Substitutions in a minibinder against a DUF5615 family PIN-like protein

Target, a DUF5615 family PIN-like protein from Bacteroidota: MKVVVDMCQSPLIADGLRTAGHDATHWPIIGPSNALDEEIARWAVEHDAVVPTHDLDFGDLLAASRAKGPSVIIVREEDTMPERVPGPVLQVLAQFNADLATGSLISMTSQSARVRKLPMH

Starting binder, 65 residues: QHHRSPPSRYYRMMKKKAEKALEIARRRGASREVIEAAERVINSEDEDDEQGDKLMDAKFALLNA

Modelled complex:
Amino acid sequence: MKVVVDMCQSPLIADGLRTAGHDATHWPIIGPSNALDEEIARWAVEHDAVVPTHDLDFGDLLAASRAKGPSVIIVREEDTMPERVPGPVLQVLAQFNADLATGSLISMTSQSARVRKLPMH
Amino acid sequence: QHHRSPPSRYYRMMKKKAEKALEIARRRGASREVIEAAERVINSEDEDDEQGDKLMDAKFALLNA
Repeated sequence: MKVVVDMCQSPLIADGLRTAGHDATHWPIIGPSNALDEEIARWAVEHDAVVPTHDLDFGDLLAASRAKGPSVIIVREEDTMPERVPGPVLQVLAQFNADLATGSLISMTSQSARVRKLPMH
Repeated sequence: QHHRSPPSRYYRMMKKKAEKALEIARRRGASREVIEAAERVINSEDEDDEQGDKLMDAKFALLNA
């Protein structure tokens, strides 16, 4: 899948996703490191990219605007260690491929994922 | 006697965010039903990651209201 990793996360996350065969890019390669969440979201929609992020507020624009995309994976801060992060994201990309293709916000725990279909009502 | 791990950073952050969204929704005059649903989630005694997800849902419902 096409994936954009925000600037607040390690570029190693994008590297790990690429090694697993995904089209993953770290945002600073694409645009300014101080980009607003809205700019990243617009780019992701235009390029059919999924956004894994640990920014708990990233979904707020999706909720408030009732947007149909981009699909977002919320990674918890305690799971953002570089040695951990690609695994859970890879698991979500594999398991929820169809939901991510049609617009979903997915939040993860160590035991499960919660899928919220977009647009939120 | 509940010998639970301390609340996670995820739970604590989500509780603060949901409380802020509730305050904003009250000022905007959101419906009593929306406010009461969010209050039930925010005032829950549960403090685990599952409660963190319920708090996220409550925040989104308040923002969408």

The site on the target combined a helical stretch, carrying Leu56, Asp57, Gly59, Asp60 and Ala63, with strands carrying Leu105, Ser107, Arg114 and Arg116. Loops supplied Arg66, Arg76, Met120 and His121. The binder's first helix lay against target Leu56, while its third helix reached across the helical stretch and the strands.

Nothing was tested at the bench: all structures and effects on binding were model predictions. Each trial was made from, and compared with, the best design so far, called the reference. Residues belong to the binder unless marked as the target's.

Trial 1. With p.Asp53Glu and p.Asp57Trp, predicted affinity decreased sharply. Asp53 had formed a salt bridge with target Arg76, and Asp57 with target Arg114 and Arg116. The variant could not be placed reliably, so its contacts were unknown. Glutamate kept the negative charge, whereas tryptophan replaced it with a bulky ring, making position 57 the likelier cause.

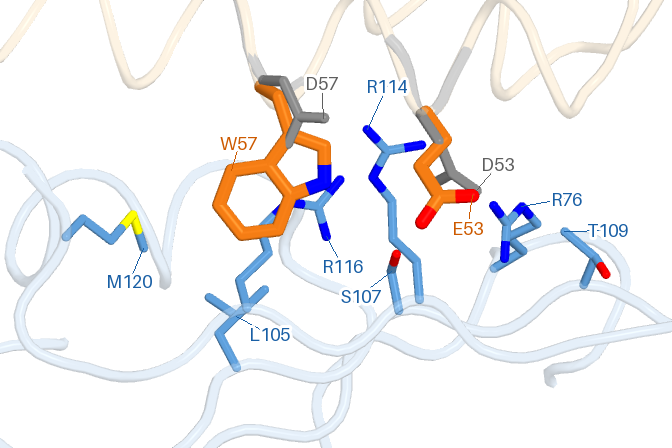
p.Asp53Glu and p.Asp57Trp overlaid on the earlier pose near target Arg76, Arg114 and Arg116, with old side chains gray, new ones orange and target residues blue. Throughout, dashed lines are the polar contacts of just the one model drawn; the text follows the consensus of the predictions, so the two can differ.

Trial 2. The variant carrying p.Asp57Pro and p.Phe60Leu was expected to be a much weaker binder, and its position on the target was uncertain. Phe60 had nestled among target Gly59, Ala63, Leu105, Arg116 and Met120. Leucine offered less surface to fill that pocket, while proline removed a charge and tends to disrupt helices. Either could have been responsible.

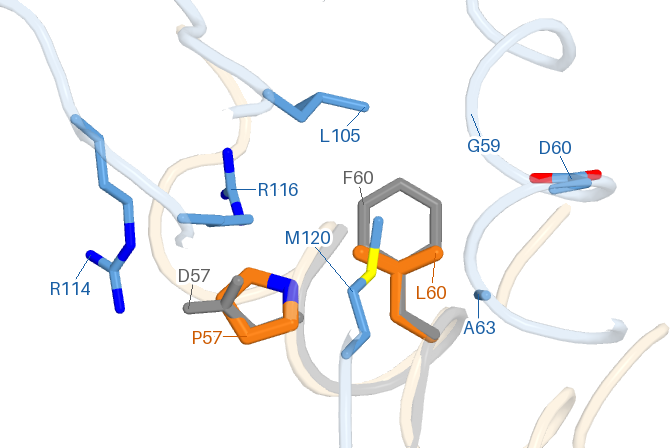
p.Asp57Pro and p.Phe60Leu overlaid on the earlier pose near target Leu105, Arg114, Arg116 and Met120.

Trial 3. p.Tyr10Phe increased predicted affinity. The ring still rested against target Leu56 and Arg76, although tyrosine's hydrogen bond to that arginine was gone. Elsewhere, Asp53 gained a salt bridge with target Arg116. A hydroxyl must shed water to enter an interface, and this one may not have repaid that cost. Phe10 was carried forward.

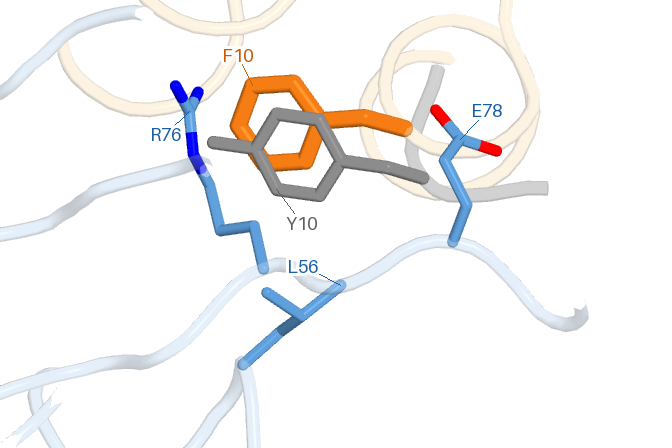
p.Tyr10Phe beside target Leu56, Arg76 and Glu78.

Trial 4. After p.Phe60Glu, predicted affinity decreased steeply, and no dependable complex emerged. This substitution isolated position 60. It exchanged the ring for a carboxylate in a largely nonpolar pocket close to target Asp60, probably sacrificing packing while burying a charge.

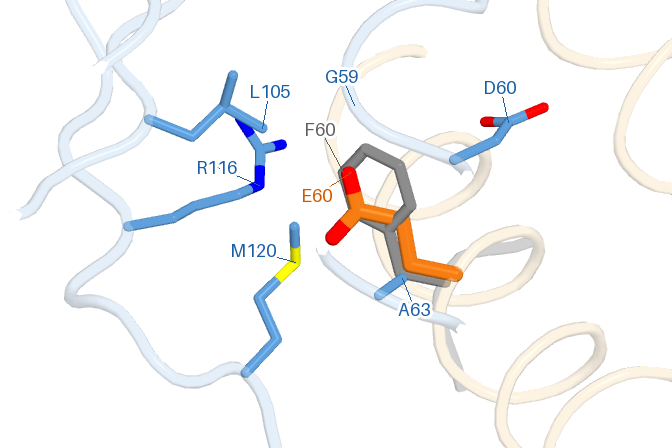
p.Phe60Glu overlaid on the earlier pose among target Asp60, Ala63, Leu105 and Met120.

Trial 5. Combining p.Asp57Ser with p.Phe60Val gave what was expected to be a far weaker binder, with no trustworthy placement. Serine could not replace the salt bridges to target Arg114 and Arg116, and valine was presumably too short to reach target Leu105. Their effects could not be separated.

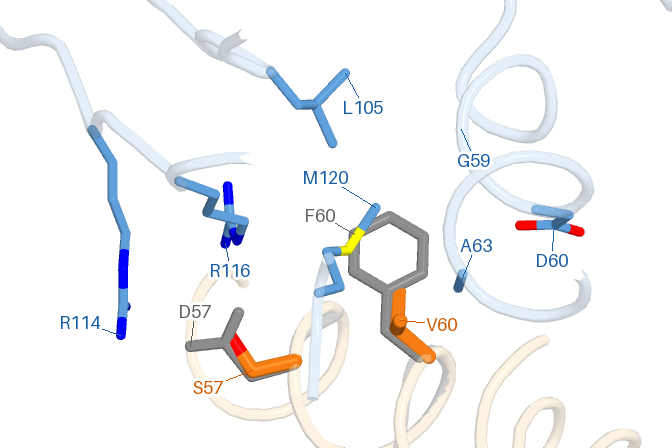
p.Asp57Ser and p.Phe60Val overlaid on the earlier pose near target Leu105, Arg114 and Arg116.

Trial 6. p.Met14Leu together with p.Asn64Ala increased predicted affinity. Met14 had only grazed target Leu56, whereas Leu14 settled against it. Ala64 gave up asparagine's hydrogen bonds to the backbone of target Ala63 and Met120, but bonded to target Arg66 through its own backbone and touched target His121. Phe10 also reached target Ile74, and Lys17 gained a salt bridge with target Asp60. Closer nonpolar packing may have helped, although neither substitution was tested alone. Both entered the reference.

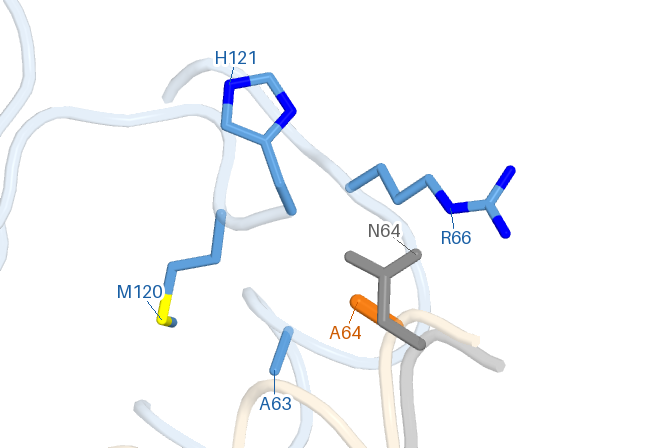
p.Asn64Ala near target Ala63, Arg66, Met120 and His121.

Trial 7. For p.Arg9Leu with p.Leu14Phe, predicted affinity decreased greatly. Arg9's backbone hydrogen bond to target Glu78 gave way to a glancing contact. Phe14 touched target Arg76 as well as target Leu56, but Phe10 lost target Ile74, and Lys17 lost target Leu56 and Asp60. The larger ring may have displaced the first helix, so that a local gain cost contacts on either side.

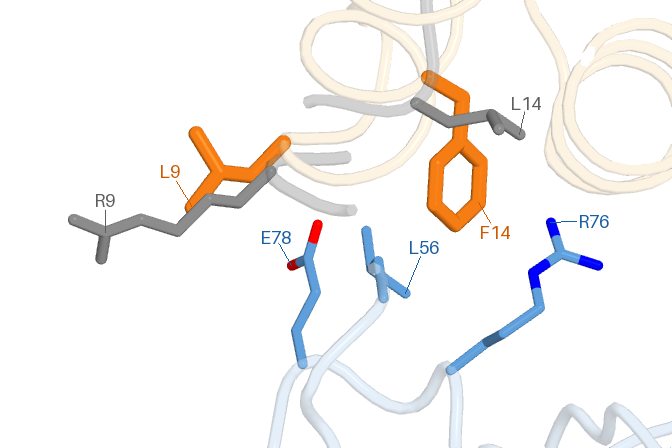
p.Arg9Leu and p.Leu14Phe near target Leu56, Arg76 and Glu78.

Trial 8. The design with p.Met56Tyr and p.Phe60Leu was expected to be a weaker binder. Tyr56 kept methionine's contact with target Ser107, lost target Arg116 and hydrogen-bonded to the backbone of target Leu56. Leu60 no longer reached target Leu105 or Arg116, and the first helix lost the same contacts through Phe10 and Lys17 as in trial 7. The new hydrogen bond apparently did not make up for these losses.

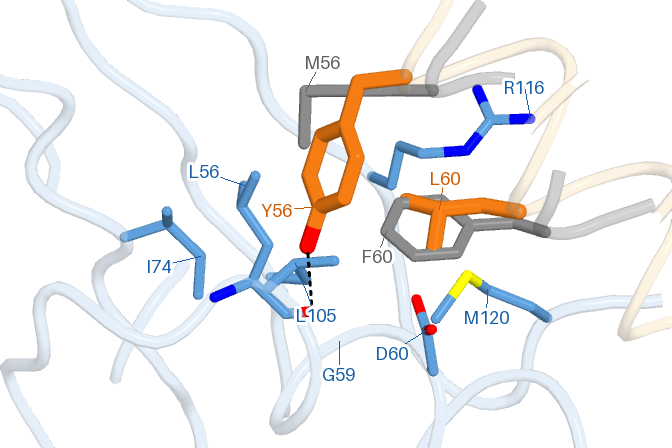
p.Met56Tyr and p.Phe60Leu near target Leu56, Ile74, Leu105 and Arg116.

Trial 9. A large decrease in predicted affinity followed p.Leu14Trp and p.Phe60Leu, and the binder's placement became unreliable. Tryptophan may have crowded target Leu56, where Leu14 had fitted, while Leu60 probably left its pocket underfilled. Leu60 had been compatible with a defined complex in trial 8, suggesting that Trp14 added to the damage.

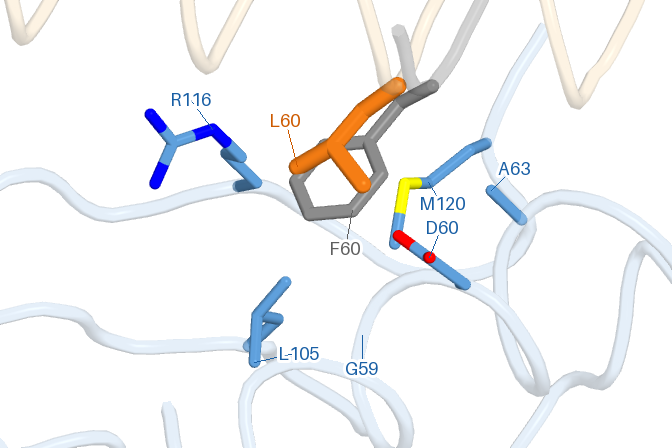
p.Phe60Leu among target Gly59, Ala63, Leu105 and Met120.

Trial 10. On its own, p.Asp57Tyr was expected to make a much weaker binder, and it left no credible bound arrangement. Aromatic rings can stack against arginine, but tyrosine apparently could not stand in for a carboxylate between target Arg114 and Arg116. Losing this aspartate could therefore also account for trials 1, 2 and 5.

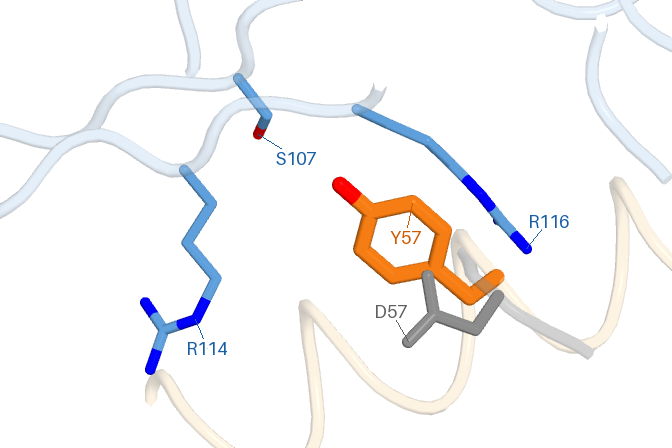
p.Asp57Tyr near target Ser107, Arg114 and Arg116.

Trial 11. Predicted affinity decreased markedly with p.Lys59Ala and p.Phe60Ile. Lys59 had lain against target Leu56 and formed a salt bridge with target Asp60, whereas alanine made no lasting contact. Ile60 retained target Ala63, Arg116 and Met120 but lost target Gly59 and Leu105. Both charge pairing and pocket filling suffered, and their shares in the outcome were unresolved.

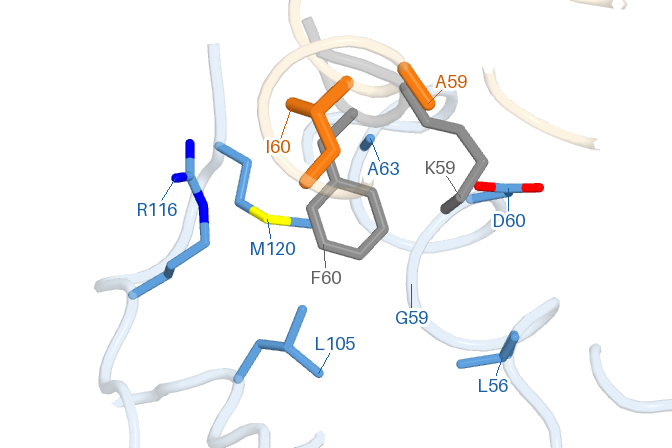
p.Lys59Ala and p.Phe60Ile near target Leu56, Gly59, Asp60 and Leu105.

Trial 12. p.Asp53Glu left predicted affinity essentially unchanged. Glu53 preserved the salt bridges with target Arg76 and Arg116 and added contacts with target Ser107 and Arg114, while Met56 exchanged target Arg116 for target Leu56. The flexible arginines seemed to accommodate either length of acid, which pointed again to Trp57 in trial 1. The reference kept Asp53.

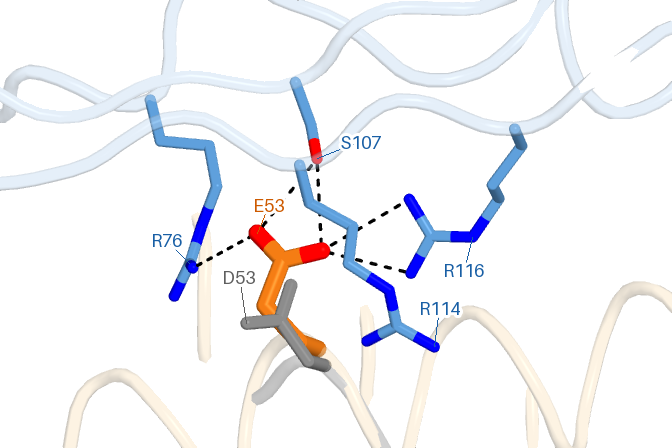
p.Asp53Glu among target Arg76, Ser107, Arg114 and Arg116.

Trial 13. With p.Met13Lys and p.Phe60Val, the design was expected to be a far weaker binder. Position 13 made only marginal contact with target Leu56 before and after. Val60, however, kept target Ala63 and Met120 while losing target Gly59, Leu105 and Arg116. The emptier pocket was the likelier explanation, although a cost from lysine could not be excluded.

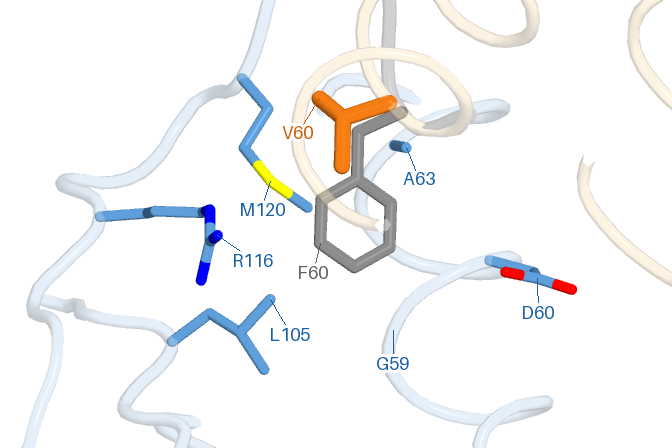
p.Phe60Val near target Gly59, Ala63, Leu105, Arg116 and Met120.

Trial 14. Introducing p.Ala64Gln and p.Ala65Gln increased predicted affinity. Gln64 hydrogen-bonded to the backbone of target Ala63 and Met120 and lay against target Ala63 and Arg66, replacing alanine's backbone bond to target Arg66 and its contact with target His121. Position 65 went from brushing target Arg66 to having no persistent partner. Glutamine offers an amide like the earlier asparagine's but suits a helix better, which may explain the gain, although it was not isolated. Both substitutions were carried forward.

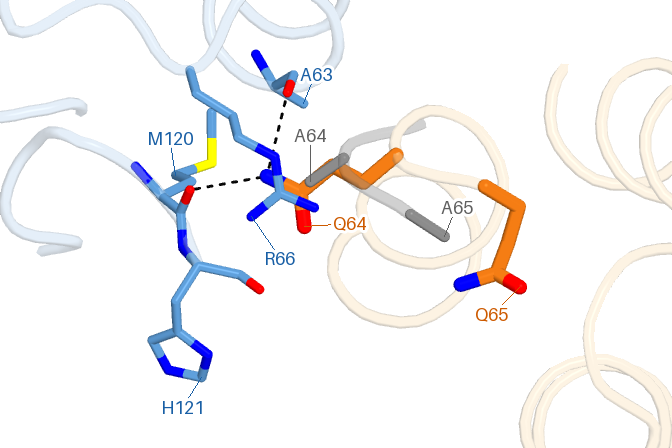
p.Ala64Gln and p.Ala65Gln near target Ala63, Arg66, Met120 and His121.

Trial 15. p.Asp49Met and p.Met56Val brought a large decrease in predicted affinity. Asp49 had hydrogen-bonded to target Thr109 and, through its backbone, to target Arg76; methionine merely touched the threonine. Val56 contacted target Arg116 instead of target Ser107, and Lys17 lost its salt bridge with target Asp60. The missing polar contacts, or valine's poor fit to a helix, could have contributed.

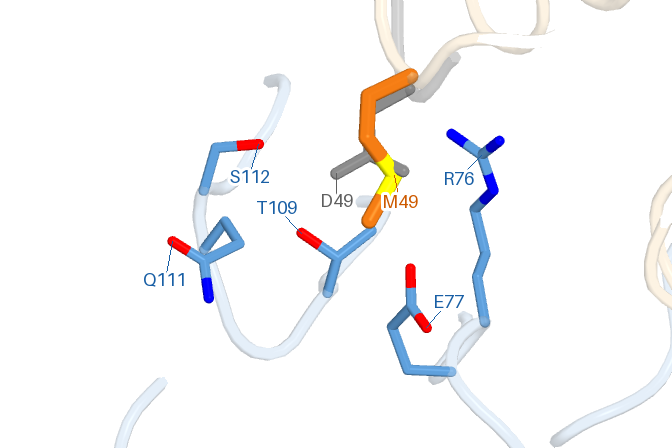
p.Asp49Met near target Arg76, Glu77 and Thr109.

Trial 16. Predicted affinity stayed about level with p.Arg9Asn. Arg9 had no steady partner in this reference, and asparagine only skimmed target Glu78. The position seemed peripheral, which cast further suspicion on Phe14 in trial 7. Arg9 was retained.

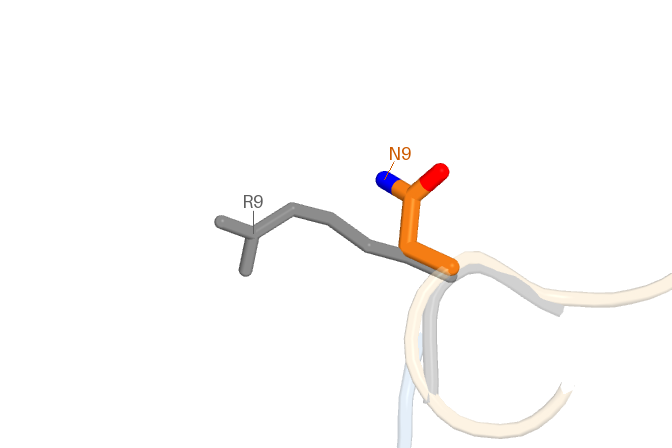
p.Arg9Asn, with no target residue near enough to be drawn.

Trial 17. The pair p.Phe10Tyr and p.Phe60Met was expected to give a much weaker binder. Tyr10 kept the contacts with target Leu56, Ile74 and Arg76, and Met60 kept those of phenylalanine except target Arg116. Such modest changes did not fully explain so large a decrease. Reversing trial 3 and replacing a flat, rigid ring with a flexible chain may both have mattered.

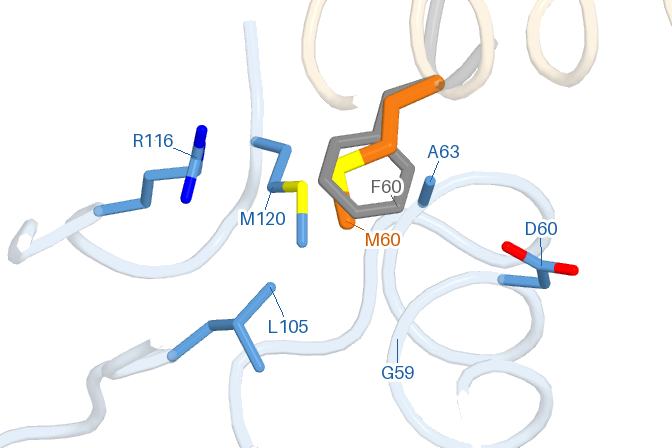
p.Phe60Met among target Gly59, Ala63, Leu105, Arg116 and Met120.

Trial 18. p.Leu63Asn decreased predicted affinity sharply. Leucine had rested against target Asp60; asparagine stayed there and added a hydrogen bond, but Lys17 lost its salt bridge to the same aspartate. An exposed hydrogen bond may have been poor compensation for that bridge and for leucine's nonpolar surface and preference for helices.

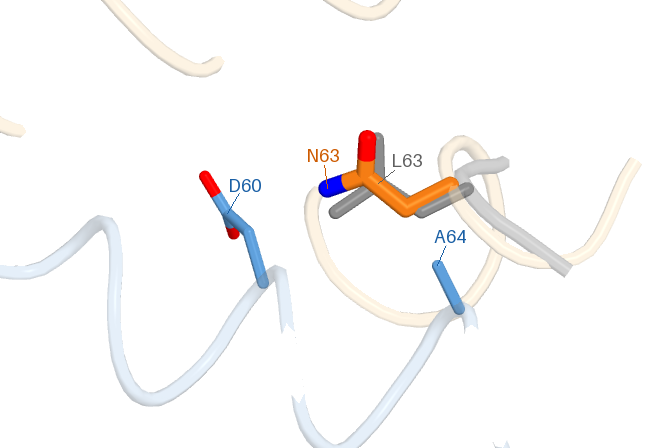
p.Leu63Asn near target Asp60 and Ala64.

Trial 19. With p.Asp53Asn and p.Asp57Ser, predicted affinity decreased steeply, and the model found no reliable placement. Both substitutions kept polarity but removed charge opposite target Arg76, Arg114 and Arg116. Neutral hydrogen-bonding groups seemed insufficient there, although Asn53 was never tested separately.

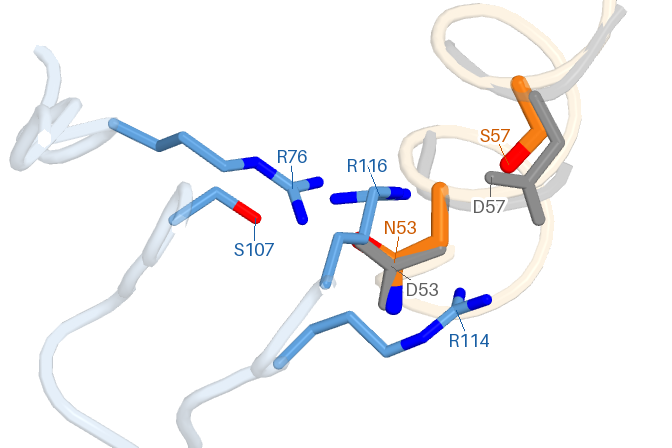
p.Asp53Asn and p.Asp57Ser overlaid on the earlier pose near target Arg76, Arg114 and Arg116.

The best design came from trial 14 and differed from the start by p.Tyr10Phe, p.Met14Leu, p.Asn64Gln and p.Ala65Gln. It was expected to be a much stronger binder than the starting design, and its interface was modelled with confidence.

Final binder: QHHRSPPSRFYRMLKKKAEKALEIARRRGASREVIEAAERVINSEDEDDEQGDKLMDAKFALLQQ

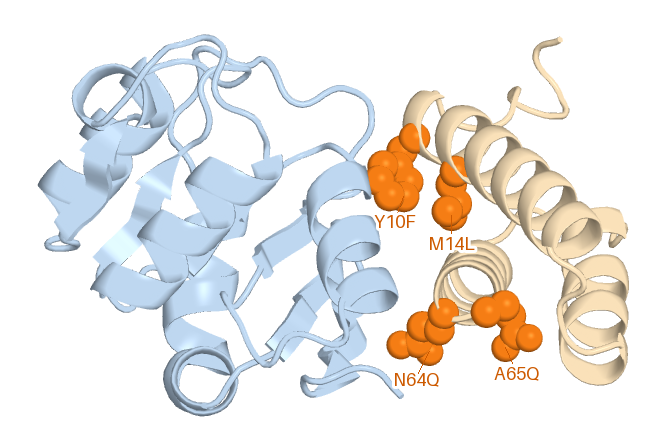
The whole final complex, with the target pale blue, the binder pale orange and side chains that differ from the start shown as orange spheres.

The predictions favored an interface built around acids and an aromatic ring on the binder's third helix. Asp57 paired with target Arg114 and Arg116, while either aspartate or glutamate at position 53 served target Arg76 and Arg116. Phe60 filled the pocket formed by target Gly59, Ala63, Leu105, Arg116 and Met120. Every variant that replaced Asp57 or Phe60 had lower predicted affinity, although most carried a second substitution.

Around this core, the predictions favored Phe10 and a moderately sized Leu14 against target Leu56, with Lys17, Lys59 and Leu63 around target Asp60. The best design also kept Asp49 by target Thr109 and Met56 by target Ser107, and used Gln64 to reach the target's backbone; the evidence for these came from paired substitutions. Position 9 appeared tolerant. The changes to avoid were removing negative charge opposite the target's arginines, shrinking or charging position 60, placing large rings at position 14, and trading nonpolar packing or a salt bridge for a lone hydrogen bond.